Interviewer: The site on this DUF4198 domain-containing protein from Rhodobacterales mixes acidic and basic side chains with exposed hydrophobic ones. How can a nanobody satisfy them all?

The target is: MRALAPLTLVLSLTSQAQAHEFWISPQTYQVAPGGEIIAELRVGEKLKGAGFPYIPTRTARFEILQGDTRLDPQARIGDRPALQRVVETPGLAIVVHETADTFLKYPSWEKFEAFTSQKDFAWAQDMHRDRGLPEHGFSEVYRRYGKALVAVGDGAGADRPIGLDTEIVALANPYTDDLSGGLPVRVLHFGAPRSDVQVTLFARGADGTVSTSLHRTDGAGVAVLPMMAGTEYLVDSVILEPLEPAAEGDPVWYTLWASLTFRTPNE

The starting nanobody, numbered sequentially rather than by an antibody scheme, is: DVQLQESGGGLVQAGGSLRLSCAASGSLDDFYSVGWWRQAPGKEREFVARILSNGSKSLADSVKGRFTISIDSAENTLALQMNRLKPEDTAVYYCFARDAYAYWGQGTQVTVSS

A model of the two together, with the target as the first chain:
């Protein structure tokens, strides 16, 4: 008699392999000094996604930055939410989470076609065929680079490049600066600007409605994003590279996913 | 605190070859990714080639078929073999390595004369 539920453990792994966007999801984006920054790691689409526990073997970098100070998240394996950390010092906090390399096998061409079309990589469909690669059962390796901006007290400070392989840098502080002209962001690859690339903006307003808009960076890697008050934003940008596999069955594509989350203050 | 040091740059005529090396103070096998970037005068830094920890390689379209990237684990060096060099390949070449942090060398100049 023991219809124990040993199956519940298995399902969490498969859902991680399916998702498109990854983001750090703070419970609140403005906290008092001495309060807690509490955030989930979410995977999903259009700001809707599952929260995942902290898993050290799948985590390459996890920290809170304030100016030159680095705080250890003090996360323990299996923590959910993944981040719950007291922060004493006022100012803008940058929450950083980078995954390890993760492998994905494409079960069908339609999955690859949908992804590459959505993220402005239609060229990859022709290249895949020109490389003589199979249209199903091929692999991709991906890596995700999440940043979230949280205001502690006055929230003063600035986002900055922090040495991620790809990242999105807010060029104004969404908590303290005038955003009537929009929020400029710069998209980087190893610190170099990425010009003429797609940036996806997801916005969740006070009524919970999520909208999506597409933007492109200019020659300096900058896109100016429209902002409304009291709105949660996820900024997303992806790099897709072909790989020469070292052995049969190794990945033939590499994707690097940058995300930036913040919430503009209410009016 | 990883240090990277490039060598092997210099002046070469178009059509010639150079081999760049990058020595690391830490084991190159411990990084997720190692590779080469370059920067021509007045231009942004651009990707040249990388090796992932599983041995898979990626090269920029502009150098594919001409450049080869490799790791010599016994010597703990990253190499870039550059063949059929063009004047457009003139740049400072930077070695990089990535774990939780990104590490960059100081760069080595490659000049390809026409």
């Amino acid at each position: 008699m023991r219809a124990l539920a040993p199956l519940t453990l298995v399902l969490s792994l498969t859902s991680q392999a399916q998702a498109h966007e990854f983001w750090i999801s703070p419970q609140t984006y403005q906290v008092a000094p001495g309060g807690e920054i509490i955030a989930e790691l979410r995977v999903g689409e259009k700001l809707k996604g599952a929260g995942f526990p902290y898993i050290p073997t799948r985590t390459a970098r996890f920290e809170i930055l304030q100016g030159d100070t680095r705080l250890d998240p003090q996360a323990r394996i299996g923590d959910r939410p993944a981040l719950q950390r007291v922060v004493e010092t006022p100012g803008l906090a940058i929450v950083v989470h980078e995954t390890a390399d993760t492998f994905l096998k494409y079960p069908s061409w339609e999955k690859f076609e949908a992804f590459t079309s959505q993220k402005d990589f239609a060229w990859a469909q022709d290249m895949h065929r020109d490389r003589g690669l199979p249209e199903h059962g091929f692999s991709e390796v991906y890596r995700r680079y999440g940043k979230a901006l949280v205001a502690v007290g006055d929230g003063a400070g600035a986002d900055r490049p922090i040495g991620l392989d790809t990242e999105i840098v807010a060029l104004a502080n969404p908590y303290t600066d005038d955003l009537s002209g929009g929020l400029p962001v710069r998209v980087l690859h190893f610190g170099a600007p990425r010009s003429d690339v797609q940036v996806t903006l997801f916005a969740r307003g006070a009524d919970g409605t999520v909208s999506t808009s597409l933007h492109r960076t200019d020659g300096a890697g900058v896109a100016v994003l429209p902002m409304m008050a009291g709105t949660e934003y996820l900024v997303d940008s992806v790099i897709l590279e072909p790989l020469e596999p070292a052995a049969e069955g190794d990945p033939v594509w590499y994707t690097l996913w940058a995300s930036l989350t913040f919430r503009t203050p209410n009016e | 605190d990883v240090q990277l040091q490039e060598s092997g740059g210099g002046l070469v005529q178009a059509g010639g070859s150079l081999r760049l090396s990058c020595a690391a103070s830490g084991s190159l096998d411990d990084f997720y990714s190692v590779g080469w970037w370059r920067q021509a005068p007045g231009k942004e830094r651009e990707f040249v080639a990388r090796i992932l920890s599983n041995g898979s390689k990626s090269l920029a379209d502009s150098v594919k078929g001409r450049f080869t990237i490799s790791i010599d684990s016994a010597e703990n060096t990253l190499a870039l073999q550059m063949n059929r060099l063009k004047p457009e390949d003139t740049a400072v070449y930077y070695c990089f390595a990535r774990d939780a942090y990104a590490y960059w060398g100081q760069g080595t100049q490659v000049t390809v004369s026409s």

Designer: It has to pair charges and cover nonpolar surface at once, using its CDR loops and framework. Every structure and outcome here is computed, not measured.

Interviewer: The starting design is the current lead. Its CDR2 Leu52 rests against the target's Leu243 and Tyr254. Would p.Leu52Phe strengthen the grip?

Designer: No, the predicted grip is far weaker, and no reliable pose emerges. An aromatic ring may be too bulky here.

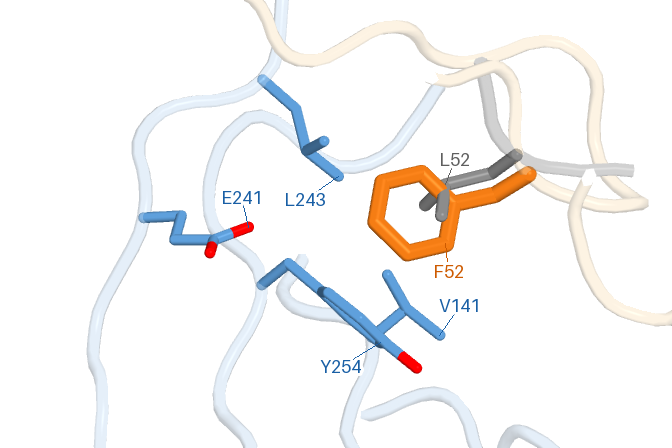
The p.Leu52Phe substitution near target Leu243 and Tyr254, with old side chains gray, new ones orange and target residues blue. Dashes in these pictures mark polar contacts in a single prediction; the description keeps to bonds found in a majority of the models.

Interviewer: In CDR2, Ser56 touches target Leu243, and Lys57 forms a backbone-to-backbone hydrogen bond with target Glu244. Does p.Ser56Tyr with p.Lys57Met strengthen binding?

Designer: No, predicted binding gets weaker, and the binder's placement is uncertain. Tyrosine might crowd the target loop, but the substitutions can't be judged separately.

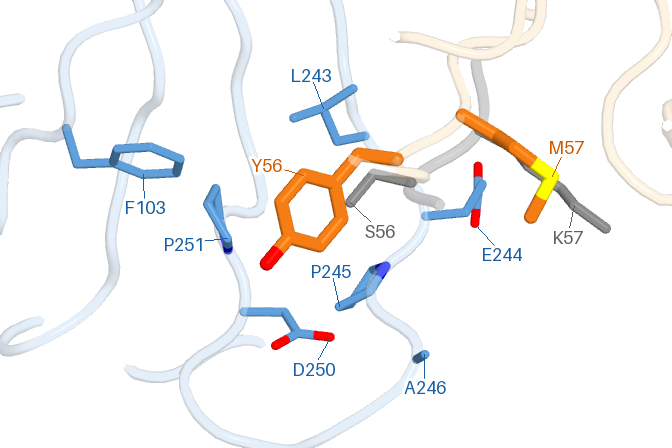
The p.Ser56Tyr and p.Lys57Met substitutions near target Leu243, Glu244 and Pro245.

Interviewer: CDR2 Ser58 hydrogen-bonds to target Glu241, and CDR3 Phe96 lies against target Phe190. Is p.Ser58Arg with p.Phe96Met beneficial, detrimental or neutral?

Designer: Strongly detrimental in the prediction, with no dependable pose. Arginine may be too long, or losing the aromatic contact may be costly.

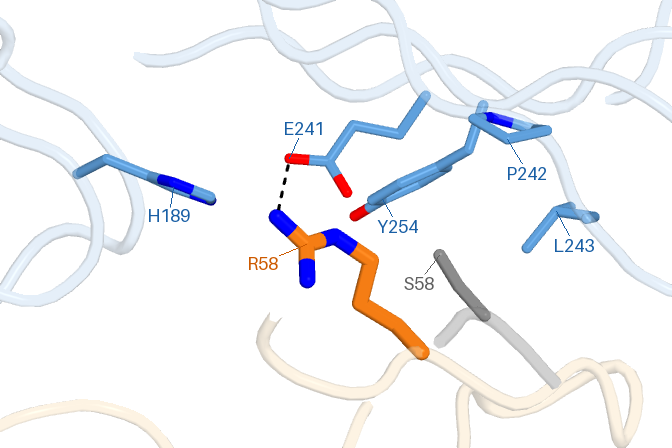
The p.Ser58Arg substitution near target His189, Glu241 and Leu243.

Interviewer: With p.Ser58Val alone, at that same Glu241 contact, does the design bind more tightly than the current lead?

Designer: Yes, it is predicted to bind more tightly, and it becomes the current lead. Val58 nestles against Glu241 without the hydrogen bond, and binder Leu59 now meets target Glu244. A compact, branched side chain probably fits better and may favor an extended backbone.

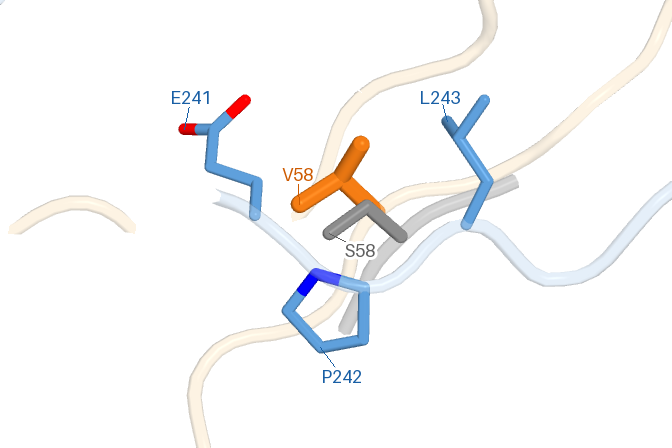
The p.Ser58Val substitution beside target Glu241, Pro242 and Leu243.

Interviewer: Binder Lys57 holds target Glu244 through its backbone. True or false: p.Lys57Asn makes a weaker binder.

Designer: True, it is predicted to be much weaker. The backbone hydrogen bond survives, so the contacts don't explain the loss.

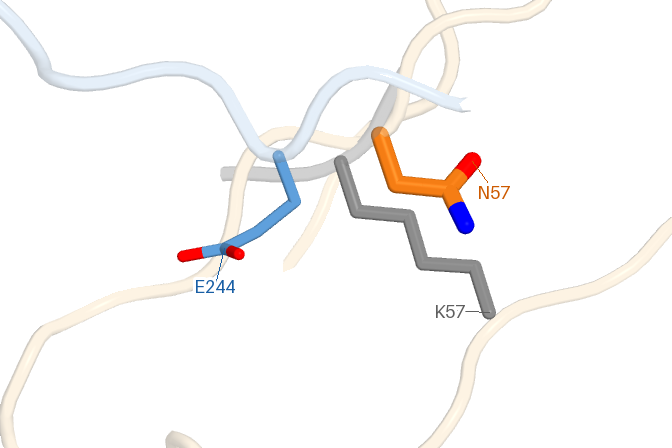
The p.Lys57Asn substitution beside target Glu244.

Interviewer: CDR2 Arg50 touches target Phe190 and forms a salt bridge with target Glu241. Is binding preserved with p.Arg50Asp?

Designer: No, computed binding is sharply reduced, and the model can't place the binder with confidence. Aspartate likely swaps attraction to Glu241 for repulsion.

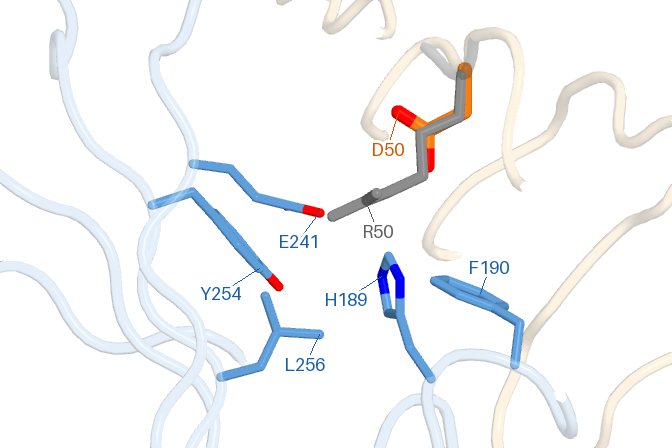
The p.Arg50Asp variant laid onto the earlier pose, near target Phe190 and Glu241.

Interviewer: CDR3 Ala100 only grazes the target's Ala60, Arg61 and Glu98. Would p.Ala100Asp strengthen the grip?

Designer: No, it greatly weakens the modelled grip and leaves the pose unresolved. Although Arg61 is positive, nearby target acids such as Glu98 may repel another carboxylate.

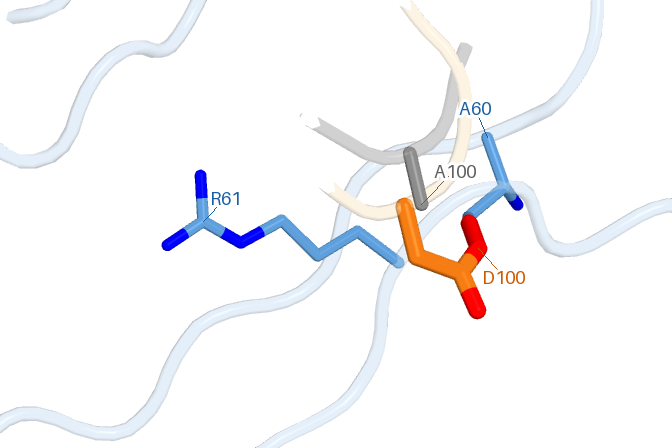
The p.Ala100Asp substitution near target Ala60 and Arg61.

Interviewer: CDR1 Tyr32 leans on target Arg143. Does p.Tyr32Lys strengthen binding?

Designer: No, predicted binding stays about the same, so the current lead stands. Lys32 forms salt bridges with target Glu98 and Asp165 but also lies against the positive Arg143. Attraction and repulsion may cancel.

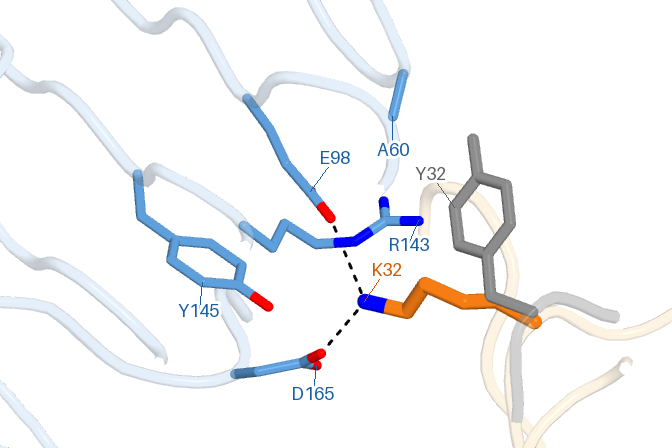
The p.Tyr32Lys substitution among target Glu98, Arg143 and Asp165.

Interviewer: Next, p.Arg50Ala changes the partner of target Glu241 and Phe190, while p.Asn54Val changes a CDR2 residue that skims target Ala246, Asp250 and Pro251. Which label fits?

Designer: Detrimental, by a large predicted margin. The binder adopts a different pose, with Ala50 against Phe190 and Val54 against target Val141 and Leu243. Losing the salt bridge is a plausible cause, though valine may contribute.

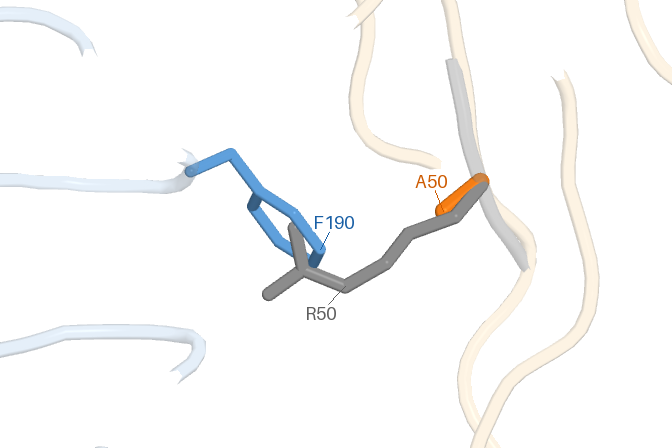
The p.Arg50Ala substitution near target Phe190, with the old binder laid onto the new pose.

Interviewer: What about p.Arg50Lys, again facing Glu241 and Phe190? Does it bind more tightly than the current lead?

Designer: No, predicted binding is weaker. Lys50 keeps the salt bridge but touches target Tyr254 instead of Phe190. Charge alone seems insufficient, and arginine's flat guanidinium group may matter too.

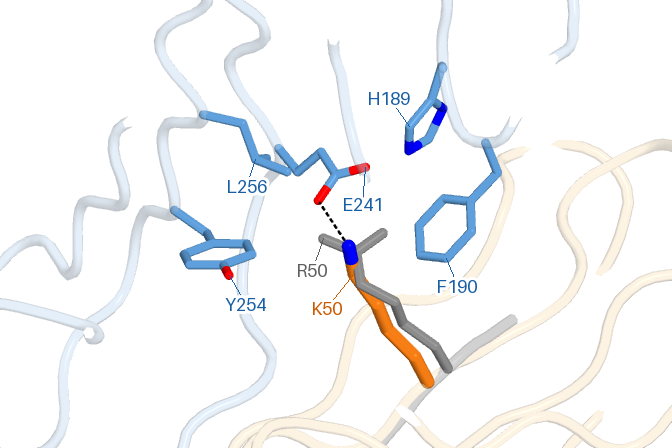
The p.Arg50Lys substitution among target Phe190, Glu241 and Tyr254.

Interviewer: CDR3 Arg98 forms salt bridges with target Glu98 and Asp165, close to the positive target Arg61. Binder Ala100 makes only glancing contact. True or false: p.Arg98Tyr with p.Ala100Ser weakens binding.

Designer: True, it is predicted to be far weaker, with no trustworthy pose. I suspect the missing positive charge, but serine's part isn't isolated.

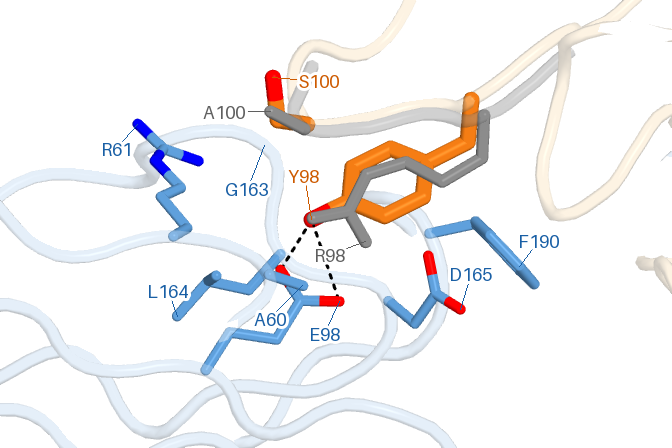
The p.Arg98Tyr and p.Ala100Ser substitutions near target Arg61, Glu98 and Asp165.

Interviewer: CDR3 Tyr101 lies along target Arg61 and hydrogen-bonds to target Glu63 and Arg70. Is binding preserved with p.Tyr101Phe?

Designer: No, it falls steeply in the prediction, and no clear pose remains. Only the hydroxyl is removed, which suggests those hydrogen bonds anchor the loop.

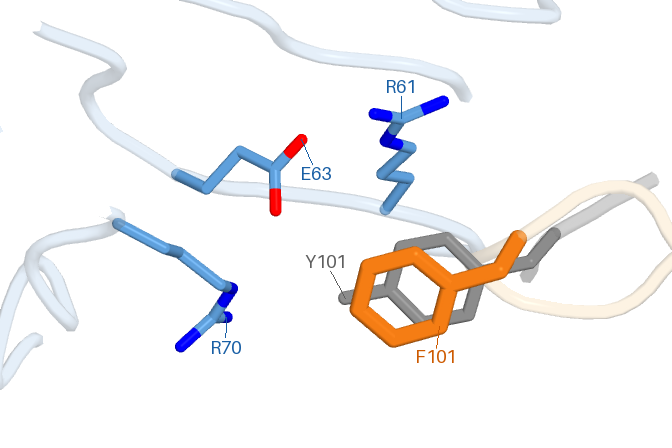
The p.Tyr101Phe substitution near target Arg61, Glu63 and Arg70.

Interviewer: Binder Phe96 covers target Phe190, and binder Arg98 pairs with target Glu98 and Asp165. Would p.Phe96Tyr with p.Arg98Leu strengthen the grip?

Designer: No, the expected grip is much weaker and the docking is uncertain. Leucine can't form those salt bridges, though the added hydroxyl could also hurt.

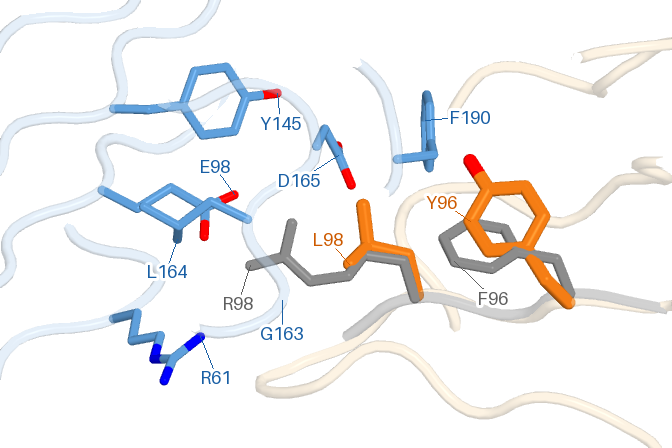
The p.Phe96Tyr and p.Arg98Leu variant laid onto the earlier pose, near target Glu98, Asp165 and Phe190.

Interviewer: Binder Tyr32 meets target Arg143, and CDR2 Gly55 brushes target Ala246. Does p.Tyr32Gln with p.Gly55Thr strengthen binding?

Designer: No, modelled binding gets far weaker. Gln32 still meets Arg143, Thr55 finds no lasting partner, and binder Arg98 now sits near Arg143's like charge. That repulsion or the loss of glycine's flexibility might contribute, but neither substitution is isolated.

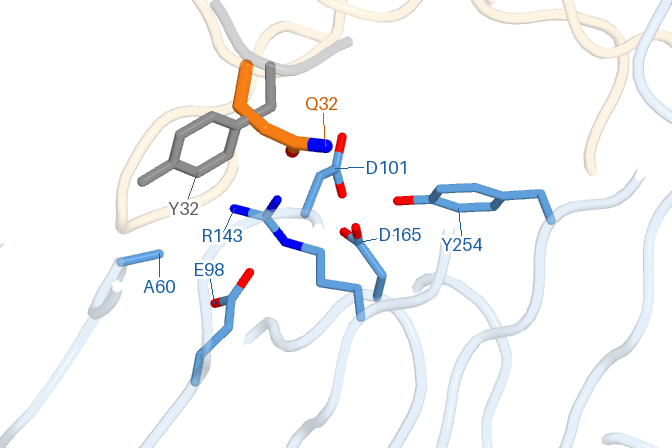
The p.Tyr32Gln substitution near target Glu98, Arg143 and Asp165.

Interviewer: How would you label p.Tyr32His, at the same Arg143 contact?

Designer: Beneficial, the prediction says, and it becomes the current lead. His32 stays against Arg143 and adds a hydrogen bond to target Tyr254. A smaller polar ring may keep the flat contact while reaching a new partner.

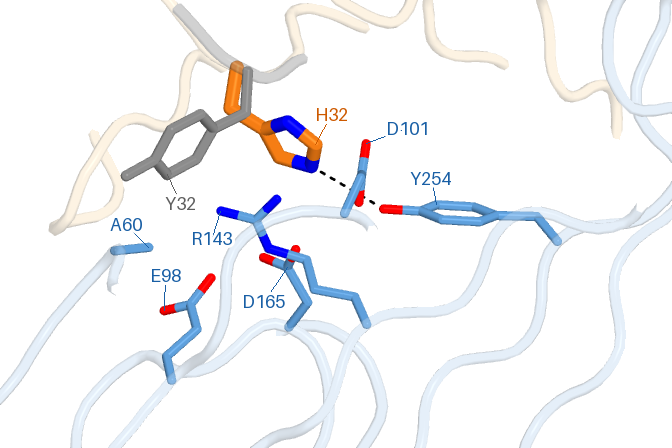
The p.Tyr32His substitution among target Arg143, Asp165 and Tyr254.

Interviewer: Binder Leu52 touches target Leu243 and Tyr254, and Ala100 now just skirts target Ala60 and Arg61. Does p.Leu52Ile with p.Ala100Lys bind more tightly than the current lead?

Designer: Yes, predicted binding is tighter, and both are carried forward. Ile52 keeps leucine's partners, while Lys100 lies along Arg61 and forms a salt bridge with target Glu63. Binder His32 moves its hydrogen bond from Tyr254 to target Asp165, and binder Tyr101 settles against target Arg70. The new charge pair could explain the gain, though isoleucine may share the credit.

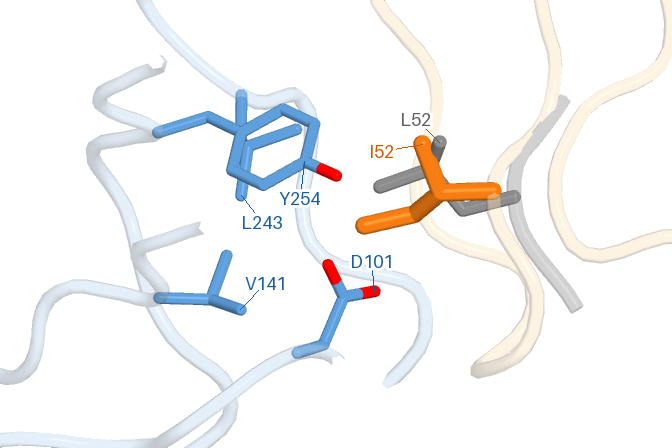
The p.Leu52Ile substitution near target Val141, Leu243 and Tyr254.

Interviewer: Binder Arg98 now bridges to target Glu98 and Asp165, hydrogen-bonds to the target's Gly163 backbone and touches its Leu164, with its positive Arg61 and Arg143 nearby. CDR3 Ala102 hardly reaches Gly163. True or false: p.Arg98Lys with p.Ala102Ile weakens binding.

Designer: False, it is predicted to bind more strongly, and it becomes the current lead. Lys98 keeps the salt bridges and stays near Arg143, but leaves Arg61, Gly163 and Leu164. Ile102 covers target Asp165 and Phe190.

Elsewhere, binder Ser56 gains contact with target Pro245 and binder Trp104 with Phe190, while Arg50 loses Phe190 and His32 loses its bond to Asp165. Less repulsion and more nonpolar burial may both help, but I can't divide the credit.

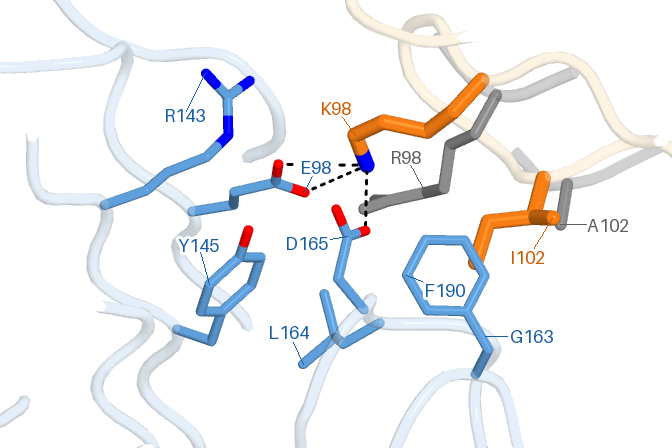
The p.Arg98Lys and p.Ala102Ile substitutions near target Glu98, Asp165 and Phe190.

Interviewer: Which design is best overall?

Designer: That last one, which carries p.Tyr32His, p.Leu52Ile, p.Ser58Val, p.Arg98Lys, p.Ala100Lys and p.Ala102Ile. It is predicted to bind far better than the start, with a confidently modelled interface.

Its sequence is: DVQLQESGGGLVQAGGSLRLSCAASGSLDDFHSVGWWRQAPGKEREFVARIISNGSKVLADSVKGRFTISIDSAENTLALQMNRLKPEDTAVYYCFAKDKYIYWGQGTQVTVSS

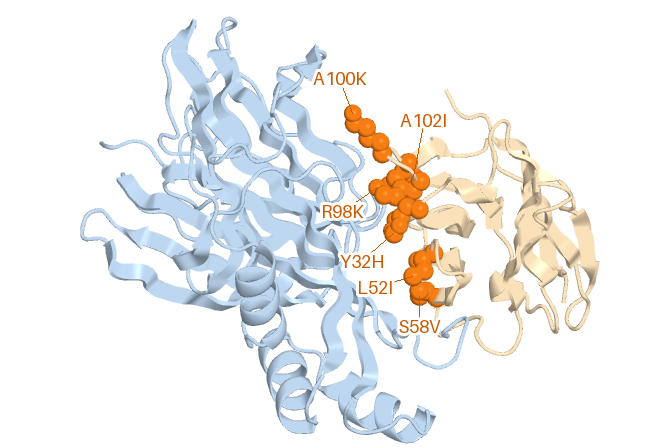
The final complex, with the target pale blue, the binder pale orange and side chains that differ from the start as orange spheres.

Interviewer: So what does this target want from a binder?

Designer: The predictions favor positive side chains facing its acids: binder Arg50 at Glu241, Lys98 at Glu98 and Asp165, and Lys100 at Glu63. They favor keeping binder Tyr101 with its hydroxyl toward target Glu63 and Arg70, and histidine at binder position 32 against target Arg143.

Target Phe190 is best served by nonpolar cover, here from binder Phe96, Ile102 and the framework's Trp37 and Trp104. In CDR2, the models favor branched aliphatic residues, with Ile52 against target Leu243 and Tyr254 and Val58 against Glu241, and they favor retaining Lys57, whose backbone pairs with target Glu244.

They argue against aspartate at binder positions 50 and 100, phenylalanine at 52 or 101, and asparagine at 57. Even lysine falls short of arginine at 50. Uncharged residues at 98 also look best avoided, though that evidence comes only from paired substitutions.